Replacements in a minibinder against ribosomal protein uS9

Target, small ribosomal subunit protein uS9 from Mycoplasmoides gallisepticum: MAVVTFKGLGRRKSSTALVKLTPGSGKLVINNRKAEDYFPNKIVIQDMRQPLEVTKTASIYDINVVVNGGGFTGQAGAIRLGIARALVNMNPELKKQLKQHKLVTRDARVKERKKFGLYGARRAPQFTKR

Starting binder, 65 residues in three helices: SEEEEREEREDKILMMIYDVLEDGSYSREQKIRILQSVLRLIRENPDLYDEEVYQQVLSMLRKLQ

The predicted pose of the binder on its target:
């Protein structure tokens, strides 16, 4: 039990990001690459680090991200949410602060949930169901 | 809400899978069996899981094979 890891999962559009925080110096690694190599736009990197800046934890954890699916913007949003959720896992008291900055809630307006095989693959909702 | 509950359910199963994949005490075959069980669970419960989650788990299984 020498290594403490806090995890958070973020999803945005079709992107999924697993974020792991371990004690460290603030390194951000995405899919085994430096964040700057993975995302060439520094503004995107700053945006995804926003939960760390809000909570003033940017220099005390290394952040390891495995991100899959979607495009550039979706992946960045998923990572941001994953970081926020990992921070809440580490310290639940941060949830209020992160929530005030809208960093712990998904942006629901962009994605509709798809059940396996769309809605109602067989006994689907009735034609006039409300 | 139902969507929040579904998201939490999906996130929990994905987090469990990532934990299994990282755990060195599971053999490659054990990891494969666990992922296959999760795929079966999703197929048997199509109203509880998005297709996106099924495809994510399937992708992780393919990387083990």
């Amino acid at each position: 039990m020498a290594v403490v890891t806090f995890k958070g999962l973020g999803r945005r559009k079709s992107s999924t990001a697993l974020v792991k925080l371990t004690p460290g110096s603030g390194k951000l690694v995405i899919n085994n690459r430096k964040a700057e190599d993975y995302f060439p736009n520094k503004i995107v990197i700053q945006d995804m680090r926003q939960p760390l800046e809000v909570t003033k934890t940017a220099s005390i954890y290394d952040i390891n991200v495995v991100v899959n699916g979607g495009g550039f913007t979706g992946q960045a949003g998923a990572i941001r949410l994953g970081i926020a959720r990992a921070l809440v896992n580490m310290n639940p008291e941060l949830k209020k602060q992160l929530k005030q900055h809208k960093l712990v809630t998904r942006d629901a307006r962009v994605k509709e949930r798809k059940k396996f095989g769309l809605y109602g693959a067989r006994r689907a909702p009735q034609f006039t169901k409300r | 809400s139902e969507e929040e509950e579904r998201e939490e359910r999906e996130d929990k199963i994905l987090m469990m899978i990532y934990d299994v994949l990282e755990d060195g005490s599971y053999s490659r075959e054990q990891k494969i069996r666990i992922l296959q069980s999760v795929l079966r669970l999703i197929r048997e419960n199509p109203d509880l899981y998005d297709e996106e989650v099924y495809q994510q788990v399937l992708s992780m299984l393919r990387k083990l094979q």

The site lay on the target's strands (K7, L9, R11, S15 to L18, K20, V66 to N68), its loops (K13, S14, G69, G70, R106, R113) and a helix (R85). All structures and effects were computed predictions, judged at the interface rather than measured. Each step was built on and compared with the best design so far, called the reference. The first reference was the starting binder, which had no reliable placement on the target.

Step 1. E22W+E51N+E52H replaced one glutamate in binder helix 1 and two in helix 3, none with assignable contacts. Predicted binding was essentially unchanged, and the replacements were dropped. The binder still lacked a dependable pose, leaving no contacts to interpret.

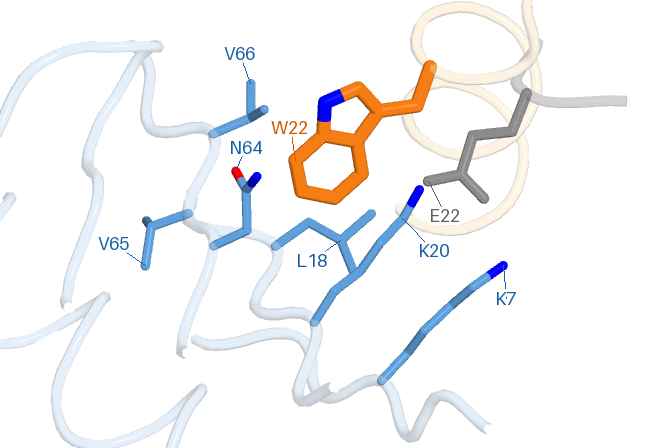
E22W is shown with target K7, L18, K20 and V66, with the old side chain gray, the new one orange and target residues blue. The close-ups each come from a single predicted structure, whose polar contacts are dashed; the description keeps to bonds found in a majority of the models.

Step 2. K63D reversed a charge near the end of helix 3, where the lysine had no known partner. Predicted binding was stronger, and this became the reference. The binder now had a defined pose, although D63 only grazed target N68. Removing a positive charge may have eased the approach to this basic target.

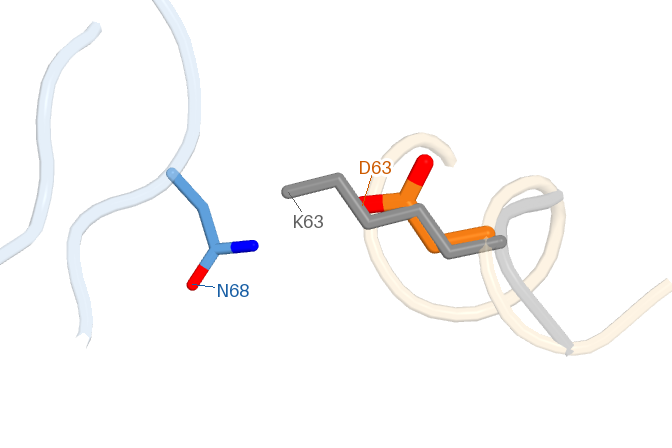
K63D is shown beside target N68, with the old binder laid onto the new pose.

Step 3. M15T shortened a helix 1 side chain that rested against target K7, L9 and L18. Predicted affinity was lower, so M15 stayed. The pose became uncertain, probably because threonine was too short and polar to cover the two leucines.

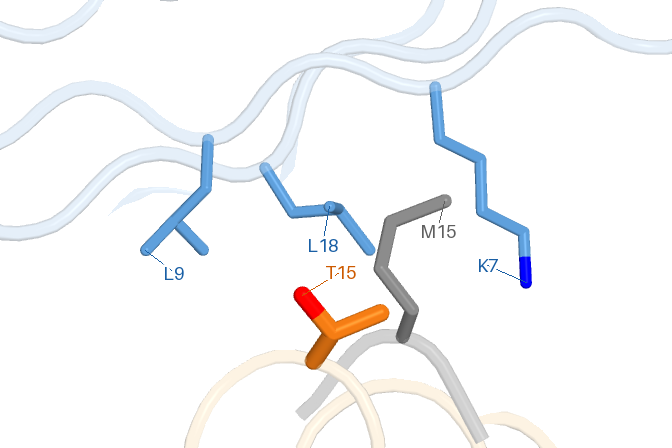
M15T is shown with target K7, L9 and L18.

Step 4. L58R changed a helix 3 leucine that had no lasting contact with the target. The variant performed comparably in silico and was set aside. R58 found no partner either, and contacts gained elsewhere, including a salt bridge from binder E7 to target R85, brought no net benefit.

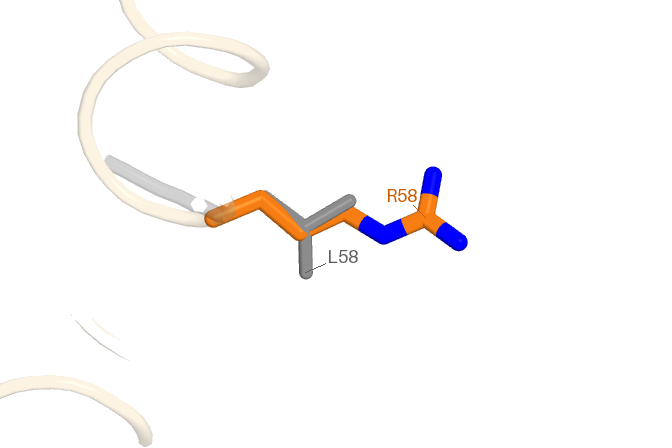
L58R is shown with no target residue close enough to draw.

Step 5. R43L removed a helix 2 charge that did not consistently touch the target. Predicted affinity stayed about level, and the reference stood. In a shifted pose, L43 lay against target A124 and F127, while target R113 paired with binder E3 but also neared binder R6. Repulsion between the arginines may have offset the gains.

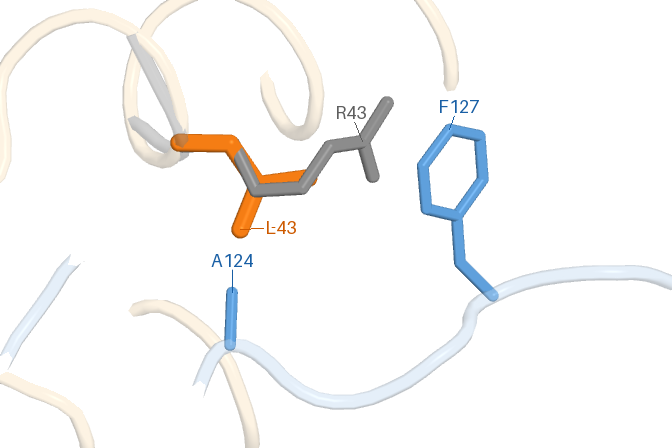
R43L is shown with target A124 and F127, with the old binder overlaid on the new pose.

Step 6. E7Q+Y18F+Q56W altered three interface residues. Binder E7 had formed a salt bridge with target R106. Binder Y18 had covered target L9, T16, L18 and V66, hydrogen bonding to N68 and the T16 backbone, and binder Q56 had touched target S14 and bonded to T16. The variant underperformed in silico and was discarded. No reliable pose remained. Lost polar bonds or the bulky tryptophan could have been responsible, but the effects were inseparable.

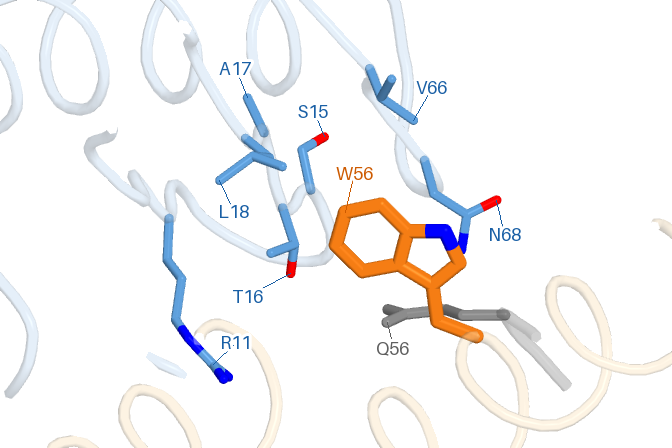
Q56W is shown with target R11, S15, T16 and N68, among others.

Step 7. D11M replaced a helix 1 aspartate that touched target L9 and formed salt bridges with target R11 and R85. Predicted binding was much weaker, and D11 was retained. The binder lost its defined placement, suggesting that a nonpolar chain could not substitute for a carboxylate beside two arginines.

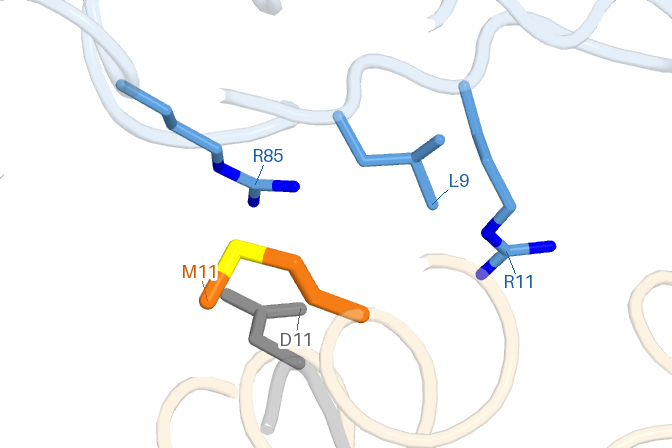
D11M is shown with target L9, R11 and R85.

Step 8. M60Q put an amide where a helix 3 methionine had leaned on target N68. The replacement was expected to reduce affinity and was not kept. The pose became unreliable. Although its neighbor was polar, this position seemed to need nonpolar packing.

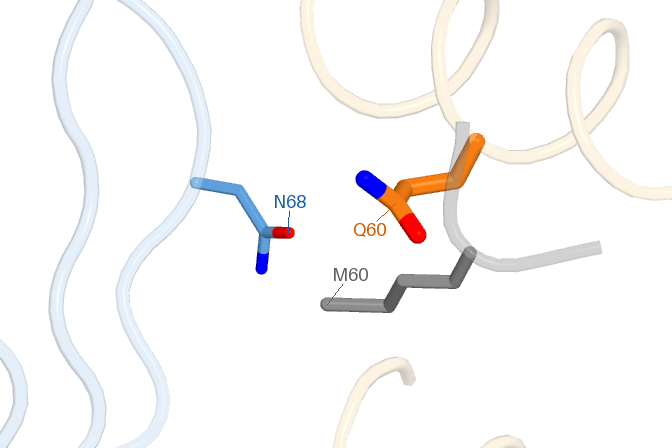
M60Q is shown beside target N68.

Step 9. E52I+L58R+S59N changed helix 3, where E52 had only brushed target K13 and S14 and the other two lacked stable contacts. Predicted affinity was much higher, and all three entered the reference. The pose shifted: I52 settled against target K13 and S14, while N59 hydrogen bonded to the side chain and backbone of target S14 and touched G69. Binder E22 also gained a salt bridge with target K7. A closer fit to the loops was the likely reason, since R58 still had no steady partner, but no single replacement could be credited.

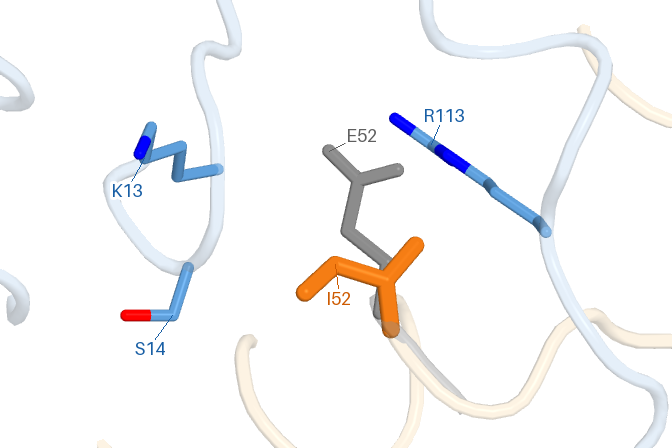
E52I is shown with target K13, S14 and R113, with the old binder laid onto the new pose.

Step 10. L14Q+N59Q+M60Q introduced three glutamines. Binder L14 had sat against target L9, R11 and T16, binder N59 against target S14 and G69, and binder M60 against target N68. The variant underperformed by a wide margin in silico and was dropped. In the shifted pose, Q14 kept the same neighbors, Q59 traded its bonds to target S14 for one to the G70 backbone, and Q60 added a bond to target T16. Binder E22 lost target K7. The new bonds apparently did not repay these losses and the reduced nonpolar surface, though each replacement's share was unclear.

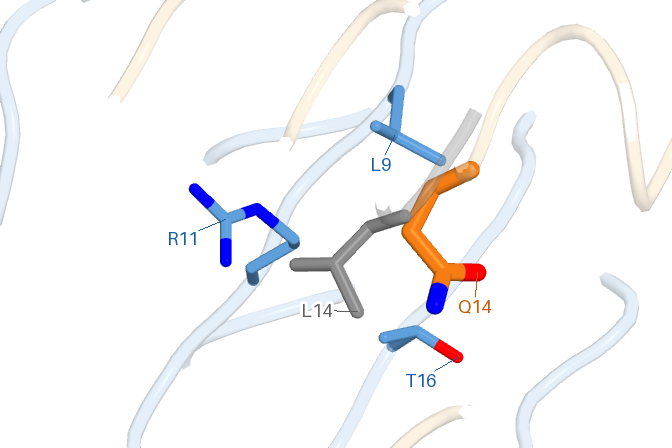
L14Q is shown with target L9, R11 and T16.

Step 11. R43L was applied to the current reference, in which the arginine touched target Y119. Predicted binding was about the same, so R43 remained. The pose moved and L43 met target R122. Binder E10 paired with target R109, while binder R6 again approached target R113. Together with step 5, this suggested that position 43 mattered little.

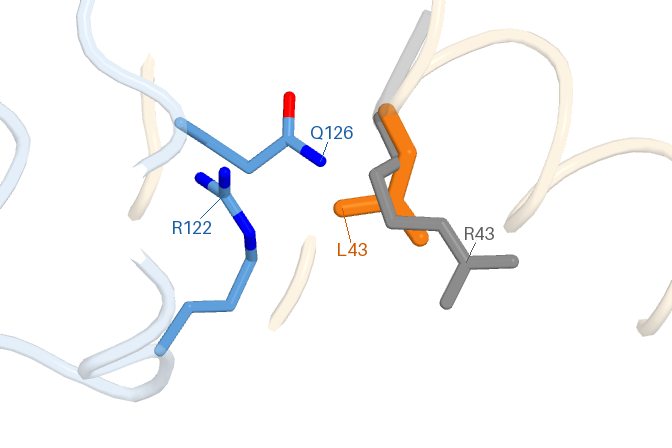
R43L is shown with target R122 and Q126, with the old binder overlaid on the new pose.

Step 12. L14S placed a small polar residue where leucine had contacted target L9, R11 and T16. Predicted affinity was far lower, and the leucine was kept. No dependable pose emerged, probably because serine left this part of the strand surface uncovered.

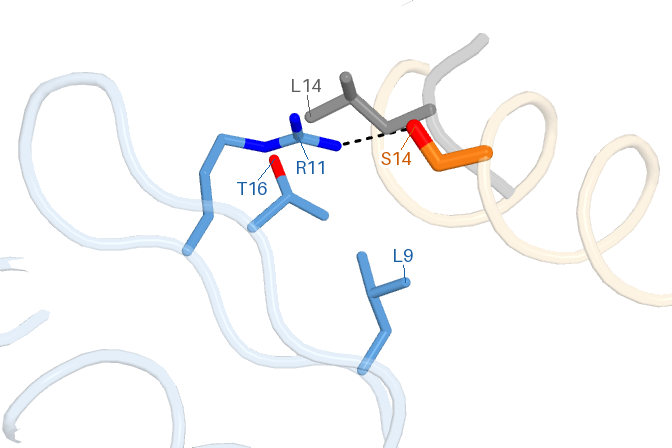
L14S is shown with target L9, R11 and T16.

Step 13. I52R exchanged the isoleucine lying on target K13 and S14 for a long, positive side chain. This was expected to reduce affinity sharply, and the reference was unchanged. The binder could no longer be placed reliably, plausibly through lost packing and repulsion from target K13.

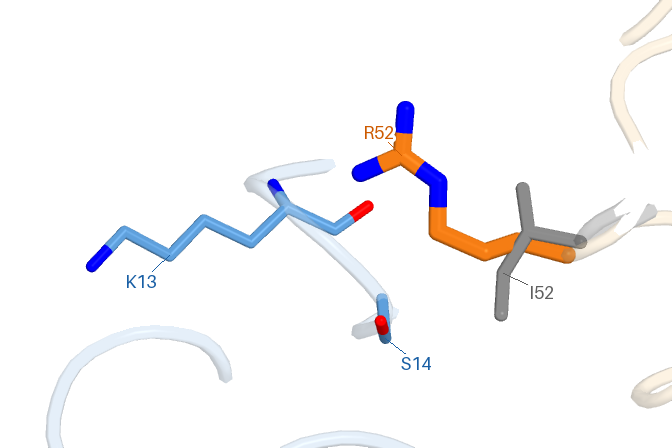
I52R is shown with target K13 and S14, with the old binder laid onto the new pose.

Step 14. Y18I removed the ring that covered target L9, L18 and V66, along with the hydroxyl that bonded to target T16 and N68. Predicted binding was far weaker, so Y18 stayed. In a shifted pose, I18 reached only target L18 and V66, and binder E22 lost its salt bridges to target K7 and K20. Hydrophobicity alone seemed insufficient without tyrosine's reach and hydrogen bonds.

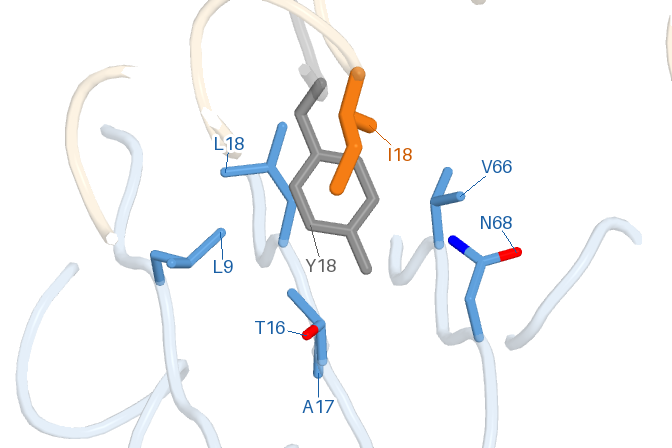
Y18I is shown with target L9, T16, A17, L18, V66 and N68.

Step 15. Q55E added a negative charge to a helix 3 residue in marginal contact with target S14. The variant outperformed the reference in silico and took its place. The pose adjusted and E55 rested against target S14. It formed no salt bridge, so closer packing and longer-range attraction to the basic target were plausible causes.

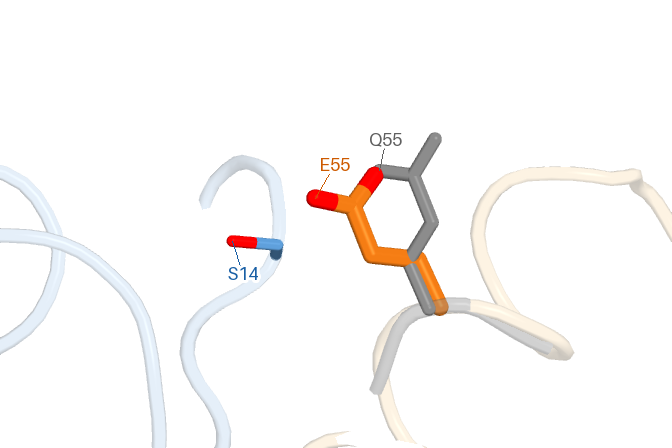
Q55E is shown beside target S14.

Step 16. Y18Q+Q30E+E55Q changed one residue in each helix. Binder Y18 had spanned target L9, T16, A17, L18 and V66 and bonded to T16 and N68. Binder Q30 had no regular partner, and binder E55 had touched target S14. Predicted affinity was much lower, and the set was rejected. The pose became uncertain. Steps 14 and 15 made the loss of both tyrosine and glutamate suspect, but this variant isolated neither.

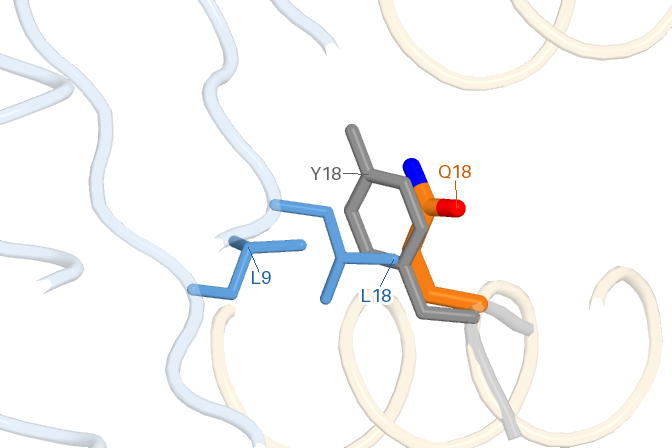
Y18Q is shown with target L9 and L18, with the old binder overlaid on the new pose.

Step 17. M60I substituted a branched side chain for the methionine against target N68. The replacement was expected to enhance affinity and joined the reference. I60 kept the same partner, while binder Y18 lost contact with target A17, so the contacts did not explain the gain. A less flexible nonpolar side chain may have helped, consistent with glutamine's result in step 8.

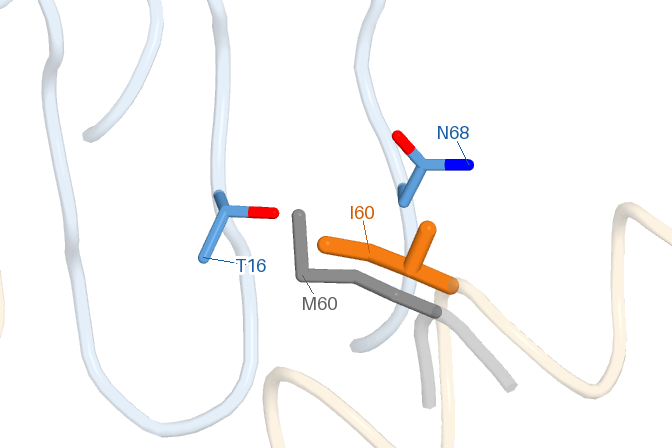
M60I is shown with target T16 and N68.

Step 18. I52D put a short acid in place of the isoleucine against target K13 and S14. Predicted binding was much weaker, and I52 was retained. D52 formed a salt bridge with target R113 instead, and binder E22 lost its bridge to target K7. The new ion pair apparently could not make up for the lost loop packing.

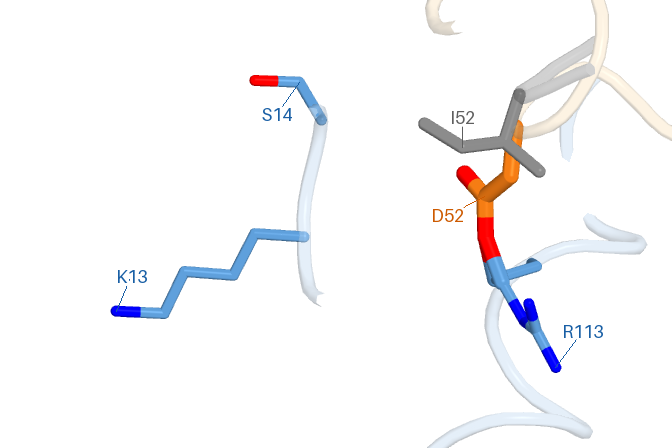
I52D is shown with target K13, S14 and R113.

The best design came from step 17 and carried E52I+Q55E+L58R+S59N+M60I+K63D. Its interface was confidently modelled, and its predicted binding was far stronger than that of the start.

Final binder: SEEEEREEREDKILMMIYDVLEDGSYSREQKIRILQSVLRLIRENPDLYDEIVYEQVRNILRDLQ

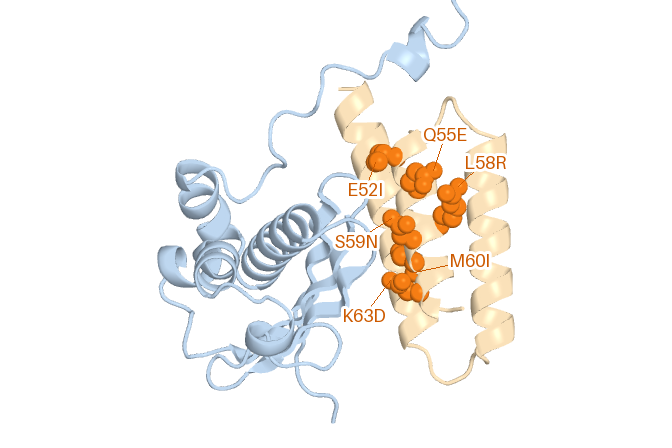
The final complex is shown with the target pale blue, the binder pale orange and side chains that differ from the start as orange spheres.

On binder helix 1, the predictions favored a nonpolar core flanked by acids. L14, M15 and Y18 covered the strand surface around target L9, L18 and V66, with the tyrosine also bonding to target T16 and N68. Binder D11 supplied the carboxylate for target R11 and R85. Binder E7, E10, D19 and E22 paired with target R106, R11, K7, and both K7 and K20, respectively, although none was tested alone.

On binder helix 3, the predictions favored isoleucine at 52 against target K13 and S14, isoleucine at 60 against target N68, and acids at 55 and 63, the latter ending up hydrogen bonded to target N68. Binder Q56 and N59 bonded to the backbone of target K13 and S14, though their separate value was untested. Binder positions 43 and 58 appeared tolerant. The predictions argued against small polar residues at 14 and 15, loss of the acid at 11 or the tyrosine at 18, glutamine at 60, and either charge at 52, even when it gained a salt bridge.